# A nanobody against an Aerococcus cysteine desulfurase

The surface this nanobody covers on the cysteine desulfurase from Aerococcus is built from helices, strands and loops, with aromatic and aliphatic side chains lying among charged ones.

Target sequence: MAYPKTAKLPGGAKVYQLHPDCKKYSLRDYHFAETKSGNFQYDQEVKPDFASARSVRLKITVDKELTGLKMNVTNQKGLKTVNVFKSDGMADFVEALDFILADMEKYQIIQVVSD

Starting nanobody: EVQLLESGGGEVQPGGSLRLSCAASGFTLSSYFMSWYRQAPGKQREWVSTISLGGVTMYAESVKGRFTISRDNAKNTLYLQMSSLRAEDTAVYYCAASKGLWGLSPSGSSSGYDYWGQGTLVTVKP

Computed backbone of the complex, before any changes:
């Protein structure tokens, strides 16, 4: 069961693929949880600052064969997709998400393949 | 077992410098977002700085240009170089480890993913 080769955040312009050097150990080090099926799931709360009561969740899933990925951003409860790029007052969430995704690129999890 | 032990706190005059250290044991420091937090008397704990797994740094606006976060993977130690210190920087400084950016509730949460040190006091004399 292959995942799509490319993924975007909801409403985002950047297109991502798995980094060609992504390894299962890199995913585990970045705290992706391995499922019973052998897929990898990242699901973390993202806040604009430590004291914020507001948050979103960044969700990234990678198939067990490391061929593709899915990406989403949800509300705090994990129930609804959120487009942080369309909402006024969410620029700080965009900044925090950009930081994590840039760090994942540097850690060789993902790469940008088009904007 | 996981431990974070801060050191390097003390008294300093305004405009002075200090370097705080946070020695980690029981886990590999570079596998976590490592952060410094501080808590002044009577105030809530606030975020100071974070270094990511990939080595990218972030700072609270109040400390940008004055504080530098770094780590030494061989010593499994996190640092905070503080300069141009001001009276409002007086606080107990804590290091913390988390799996995600800003990923847990305020200090005192026991979600099972974050570790906290016991703190080191920095006093900037008036």
């Amino acid at each position: 069961m292959a995942y799509p080769k490319t993924a975007k955040l909801p409403g985002g312009a950047k297109v991502y693929q798995l980094h060609p050097d992504c390894k299962k150990y890199s995913l585990r080090d970045y705290h992706f949880a391995e499922t019973k099926s052998g897929n990898f799931q990242y699901d973390q709360e993202v806040k604009p600052d430590f004291a914020s009561a507001r948050s979103v969740r960044l969700k990234i899933t990678v198939d067990k064969e490391l061929t593709g990925l899915k990406m989403n951003v949800t509300n705090q409860k994990g129930l609804k997709t959120v487009n942080v790029f369309k909402s006024d007052g969410m620029a700080d969430f965009v900044e925090a998400l950009d930081f994590i995704l840039a760090d994942m690129e540097k850690y060789q999890i993902i790469q940008v393949v088009s904007d | 077992e996981v431990q974070l032990l801060e050191s390097g706190g003390g008294e300093v005059q305004p405009g002075g410098s200090l370097r705080l250290s946070c020695a980690a044991s029981g886990f590999t420091l570079s596998s976590y977002f490592m952060s410094w937090y501080r808590q002044a008397p009577g105030k809530q704990r606030e975020w100071v700085s974070t270094i990511s797994l990939g080595g990218v740094t972030m700072y609270a606006e109040s400390v940008k240009g004055r504080f530098t976060i770094s780590r030494d993977n061989a010593k499994n130690t996190l640092y905070l170089q503080m300069s141009s210190l001001r009276a409002e920087d007086t606080a107990v400084y804590y290091c913390a480890a988390s799996k995600g950016l800003w990923g847990l509730s305020p200090s005192g949460s026991s979600s099972g993913y974050d570790y906290w040190g016991q703190g080191t006091l920095v006093t900037v004399k008036p």

Numbering runs sequentially along each chain and follows no antibody scheme. All structures and binding changes here are computed predictions, not laboratory measurements.

At the start, the binder's CDR2 lies against the target helix bearing F99, D103, K106 and Y107, while CDR1 meets target H31 and F99. In CDR3, binder L101 rests on the same helix and W102 on the target loop from K47 to F50. Framework residues Y37 and W116 also contact target F50.

## Candidate 1: S31K+S52I+S105L

The S31K+S52I+S105L variant is predicted to bind worse than the start. Binder K31 adds a salt bridge to target D29, but I52 cannot make serine's hydrogen bond to target D103, and L105 only grazes target D49. The binder shifts, gaining backbone hydrogen bonds to target D103 while its Y37 leaves target F50. The gains apparently do not cover the losses, and the start remains the running best.

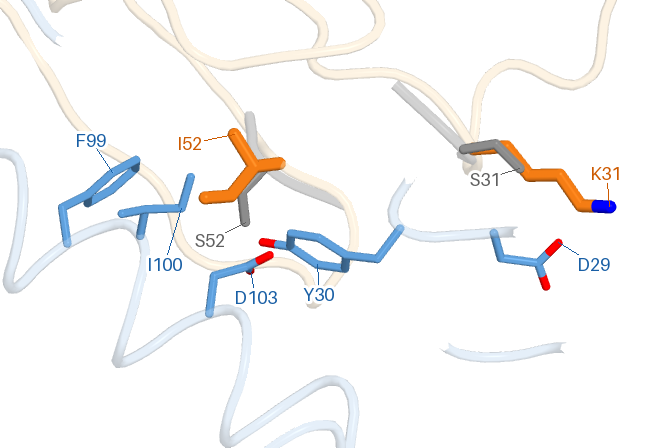
S52I and S31K near target D29, F99 and D103, with old side chains gray, new ones orange and target residues blue. Here and below, any dashes link polar atoms that lie close in one sampled model; the text counts only contacts that most of the models share.

## Candidate 2: S52F+M58F+G100S

The prediction classes S52F+M58F+G100S as strongly affinity-reducing. Beforehand, binder S52 and M58 both lie against target F99, and G100 skims target Q44. The variant cannot be placed reliably on the target, so no new contacts explain the loss or single out an edit.

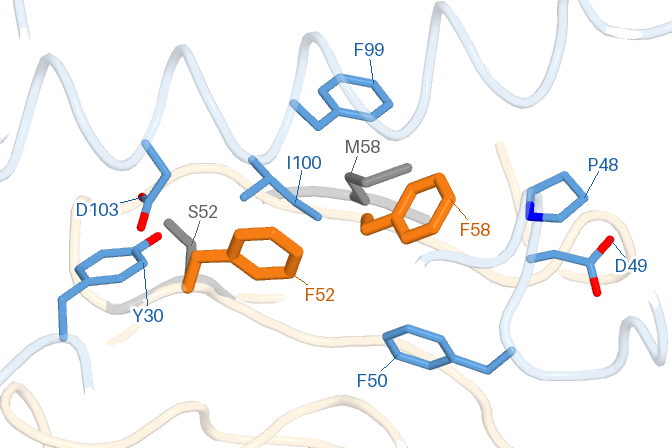
S52F and M58F, shown with target F50, F99, I100 and D103.

## Candidate 3: S52H+K99H+G100K

Judged against the running best, S52H+K99H+G100K confers diminished predicted binding. Binder H52 touches target D103 without serine's hydrogen bond, H99 trades packing against target H31 for a backbone hydrogen bond, and K100 hardly reaches target Q44. The binder moves, bonding its CDR2 backbone to target D103 but drawing L101 off target F99 and I100, and Y37 off target F50. Uncovering that nonpolar surface may contribute to the loss.

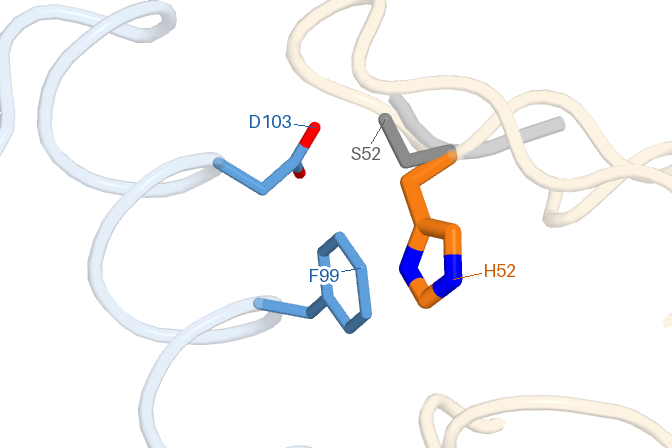
S52H beside target F99 and D103.

## Candidate 4: V56G+M58F+G100S

After V56G+M58F+G100S, the modelled affinity is lower. Stripped of its side chain, binder position 56 loses target F99 and only brushes target K106. Binder F58 keeps methionine's contact with target F99, and S100 settles against target Q44. The missing valine and a more flexible loop are plausible costs, though no edit is isolated.

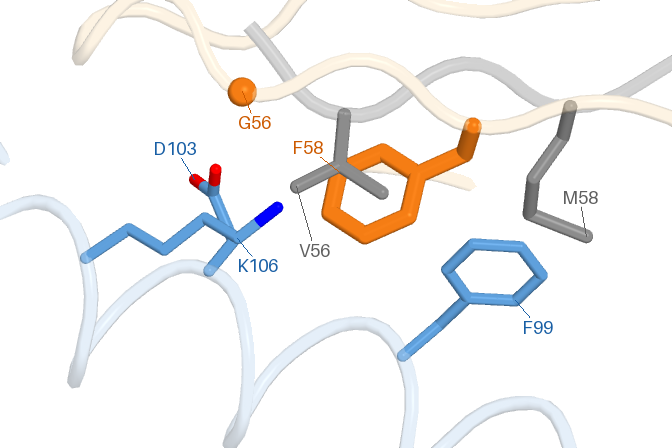
V56G and M58F near target F99, D103 and K106.

## Candidate 5: V56Y+G103L

The V56Y+G103L variant is expected to bind about as well as the running best. Binder Y56 keeps target F99 and extends to A102, D103 and K106. Binder position 103 loses a faint contact with target E45, while neighboring L104 gains target F50. A wider footprint brings no evident advantage, and neither edit is kept.

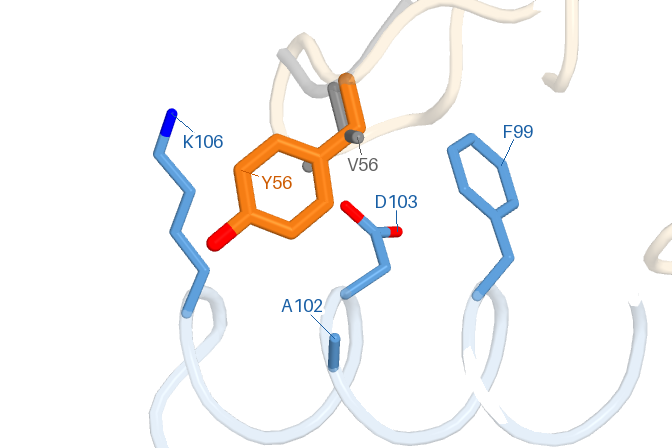
V56Y with target F99, A102, D103 and K106.

## Candidate 6: F33Y+S52R+G103D

F33Y+S52R+G103D is computed to be strongly affinity-reducing. Binder F33 and S52 originally adjoin target F99, and G103 lies near target E45. A long, charged arginine may fit poorly beside the ring, and aspartate could repel the glutamate, but without a dependable model of the complex both ideas are conjecture.

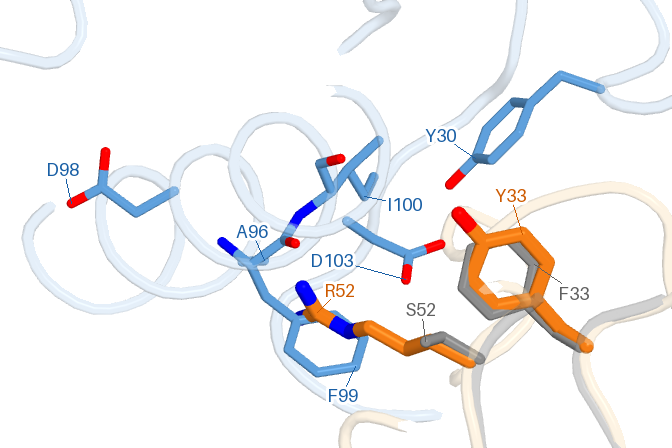
S52R and F33Y near target Y30, F99 and D103, with the variant laid onto the earlier design's pose.

## Candidate 7: G54D+G100H+S107R

Relative to the running best, G54D+G100H+S107R greatly diminishes predicted binding and leaves the binder's placement uncertain. Of the replaced residues, only G54 is firmly engaged, through backbone hydrogen bonds to target D103 and K106. An aspartate there would bring negative charge close to target D103, a possible cause that cannot be separated from the CDR3 edits.

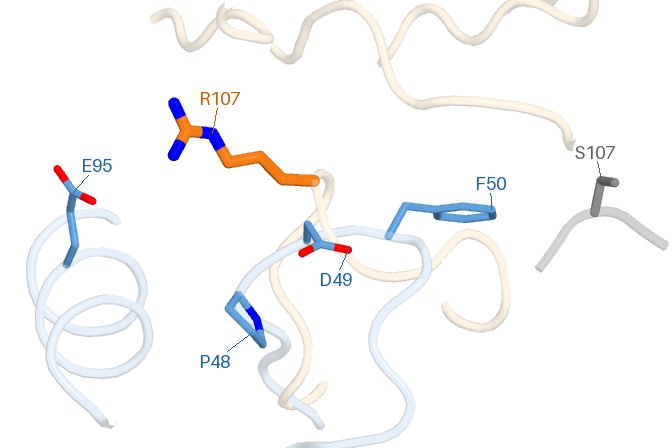
S107R with target P48, D49, F50 and E95, the variant superimposed on the earlier design's pose.

## Candidate 8: Y32L+T57L+L101F

After Y32L+T57L+L101F, the expected affinity is far lower. Binder Y32 and T57 have little hold on the target to begin with, whereas L101 nestles against target A96, F99 and I100. A rigid ring might not fit where leucine does, but no trustworthy arrangement emerges to check this against.

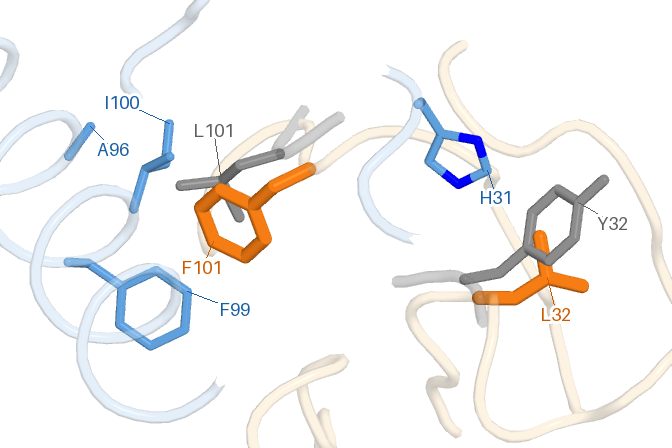
L101F and Y32L with target H31, A96, F99 and I100.

## Candidate 9: G54Y+T57Y+K99Q

The G54Y+T57Y+K99Q variant is predicted to bind far worse. It adds bulky rings at binder position 54, whose backbone bonds to the target helix, and at 57, on the edge of target F99. It also replaces the lysine resting on target H31. Crowding is conceivable, but the new geometry is too uncertain to tell. The starting design still stands.

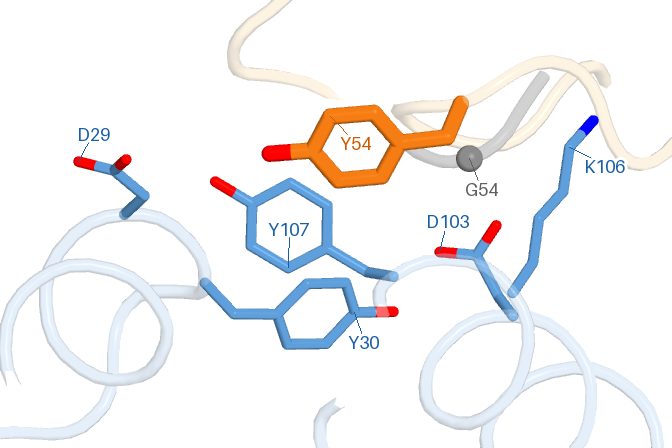
G54Y among target Y30, D103, K106 and Y107.

## Candidate 10: G54A+W102F

The prediction classes G54A+W102F as affinity-enhancing. Binder A54 keeps the backbone hydrogen bond to target D103 and exchanges the one to target K106 for packing. Binder F102 only skims target K47 and P48, where tryptophan covered the loop through F50. A methyl group may be small enough to sit snugly against the helix, although either edit could supply the gain. Both enter the running best.

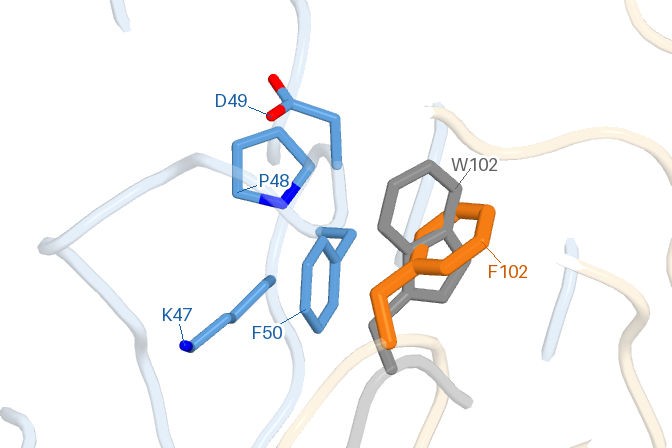
W102F beside target K47, P48, D49 and F50.

## Candidate 11: A54G+L104H+G112I

Judged against the new running best, A54G+L104H+G112I confers weaker computed binding. Binder G54 recovers its hydrogen bond to target K106 but gives up alanine's packing. Binder H104 leans on target E45, I112 stays clear of the interface, and Y32 loses a contact with target H31 present in the running best. The result fits a preference for alanine at 54 without proving it.

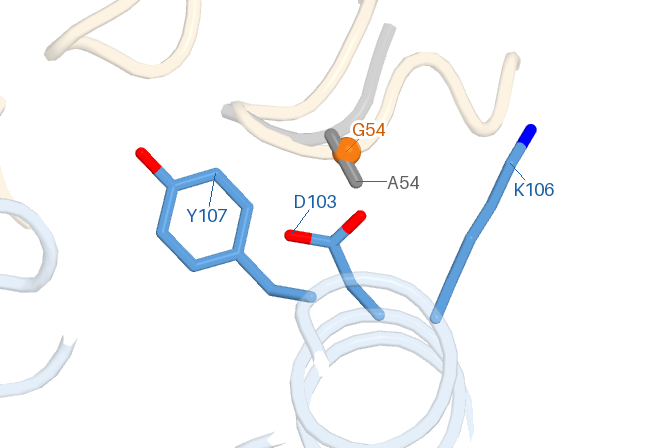
A54G near target D103, K106 and Y107.

## Candidate 12: Y32N+F102W+L104F

After Y32N+F102W+L104F, the predicted affinity is lower. Binder W102 regains target K47, D49 and F50, but N32 lacks tyrosine's contact with target H31, and F104 remains marginal near target E45. Fuller coverage of the loop seems insufficient in this combination, and the edits are dropped.

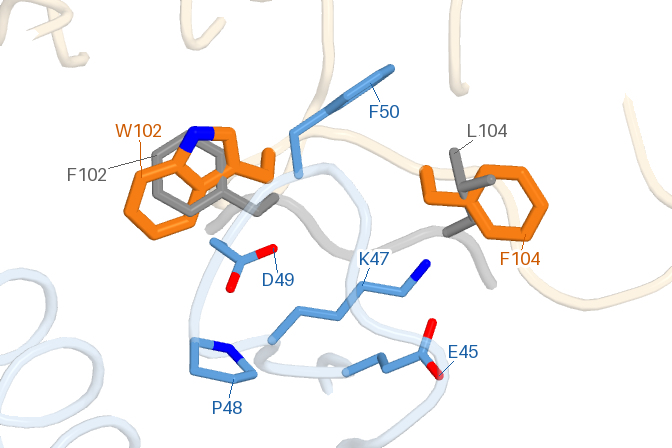
F102W and L104F with target E45, K47, D49 and F50.

## Candidate 13: S31Y+S52F+G100S

The S31Y+S52F+G100S variant is modelled as binding better and becomes the running best. Binder Y31 keeps the backbone hydrogen bond to target H31 and adds contact with D29, while S100 stays peripheral. Binder F52 gives up serine's hydrogen bond but spreads over target F99, I100 and D103. The backbones of binder G55 and V56 now bond to target D103, as F33 and L101 withdraw from target F99 and Y32 from target H31.

Plausibly the ring covers the nonpolar patch while the backbone satisfies the aspartate. Yet S52F+G100S also belongs to the sharply weaker prediction for candidate 2, which has M58F and lacks Y31, A54 and F102. The surrounding binder residues appear to matter greatly.

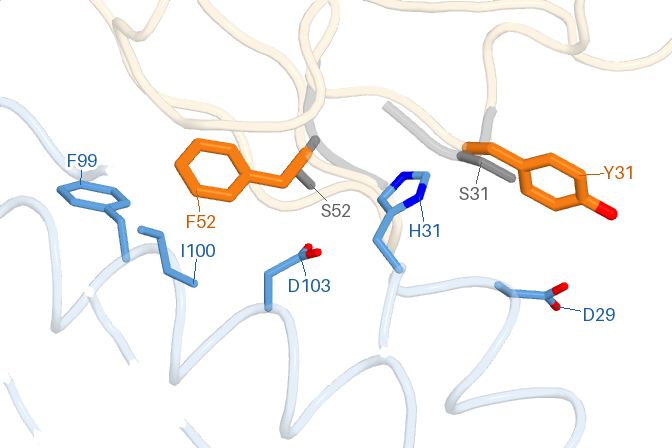
S52F and S31Y with target D29, H31, F99, I100 and D103.

## Candidate 14: F102D+P106M

F102D+P106M is predicted to be affinity-reducing. In the running best, binder F102 now lies along the target loop from K47 to F50, and P106 meets target F50. Binder D102 instead makes hydrogen bonds to target Q44 and the E45 backbone, plus a salt bridge to target R57, while approaching E45's like charge. Binder positions 37, 106 and 116 all lose target F50, and L101 moves from target A96 to Q44. Polar contacts, which require shedding water, probably fail to repay the lost packing.

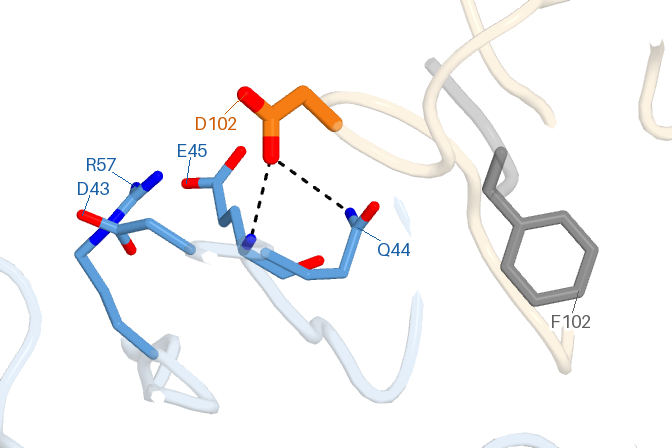
F102D near target Q44, E45 and R57, with the old binder laid onto the new pose.

## Candidate 15: F102Y+Y113N+D114N

Compared with the running best, F102Y+Y113N+D114N confers improved predicted binding, and the edits are kept. Binder Y102 lies against target V46, K47 and F50 and adds a hydrogen bond to the K47 backbone. Binder W47 and M58 replace Y37 at target F50, and F33 gains target Y30, while V56 and L101 release target F99 and A96, respectively. Tyrosine's pairing of ring and hydroxyl is the likeliest explanation, since binder positions 113 and 114 make no lasting contact before or after, but they could act through loop shape.

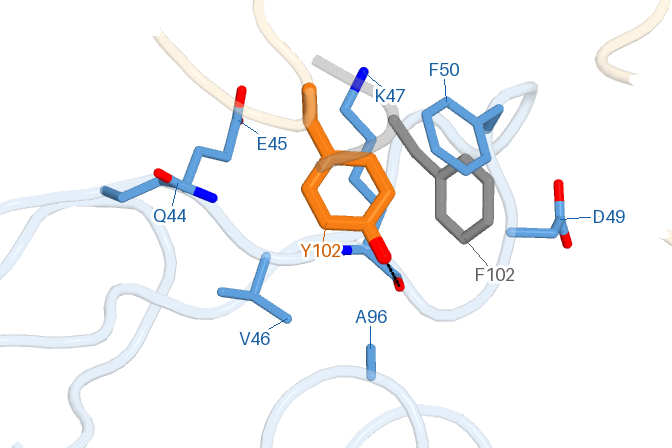
F102Y with target V46, K47, D49 and F50.

## The combined edits

Candidate 15 is the overall best, with far better predicted binding than the start. It carries S31Y+S52F+G54A+G100S+W102Y+Y113N+D114N.

Final nanobody: EVQLLESGGGEVQPGGSLRLSCAASGFTLSYYFMSWYRQAPGKQREWVSTIFLAGVTMYAESVKGRFTISRDNAKNTLYLQMSSLRAEDTAVYYCAASKSLYGLSPSGSSSGNNYWGQGTLVTVKP

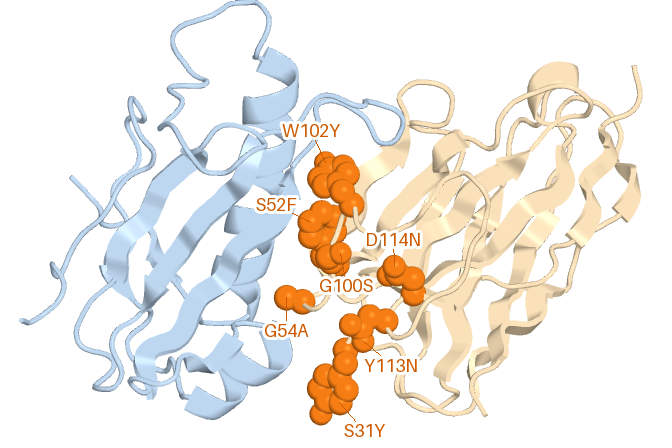
The whole final complex, target pale blue and binder pale orange, with side chains that differ from the start as orange spheres.

## What this target wants from a binder

The predictions favor a CDR2 that wraps target D103 in backbone hydrogen bonds from binder positions 53 to 56 and covers the nearby surface with nonpolar side chains. Binder F52 takes target F99 and I100, L53 takes target Y30 and Y107, and a small alanine at 54 fits against target K106.

At the target's K47 to F50 loop, they favor an aromatic residue at binder position 102, preferably tyrosine, with binder W47, M58 and L101 gathered around target F50. Binder Y31 and K99 hold target H31, through a backbone hydrogen bond and packing, respectively.

Because the edits come in groups, the cautions are provisional. The predictions lean against aspartate or a bulky ring at binder position 54, arginine at 52, glycine at 56, phenylalanine at 58 or 101, and an acidic side chain in place of the ring at 102.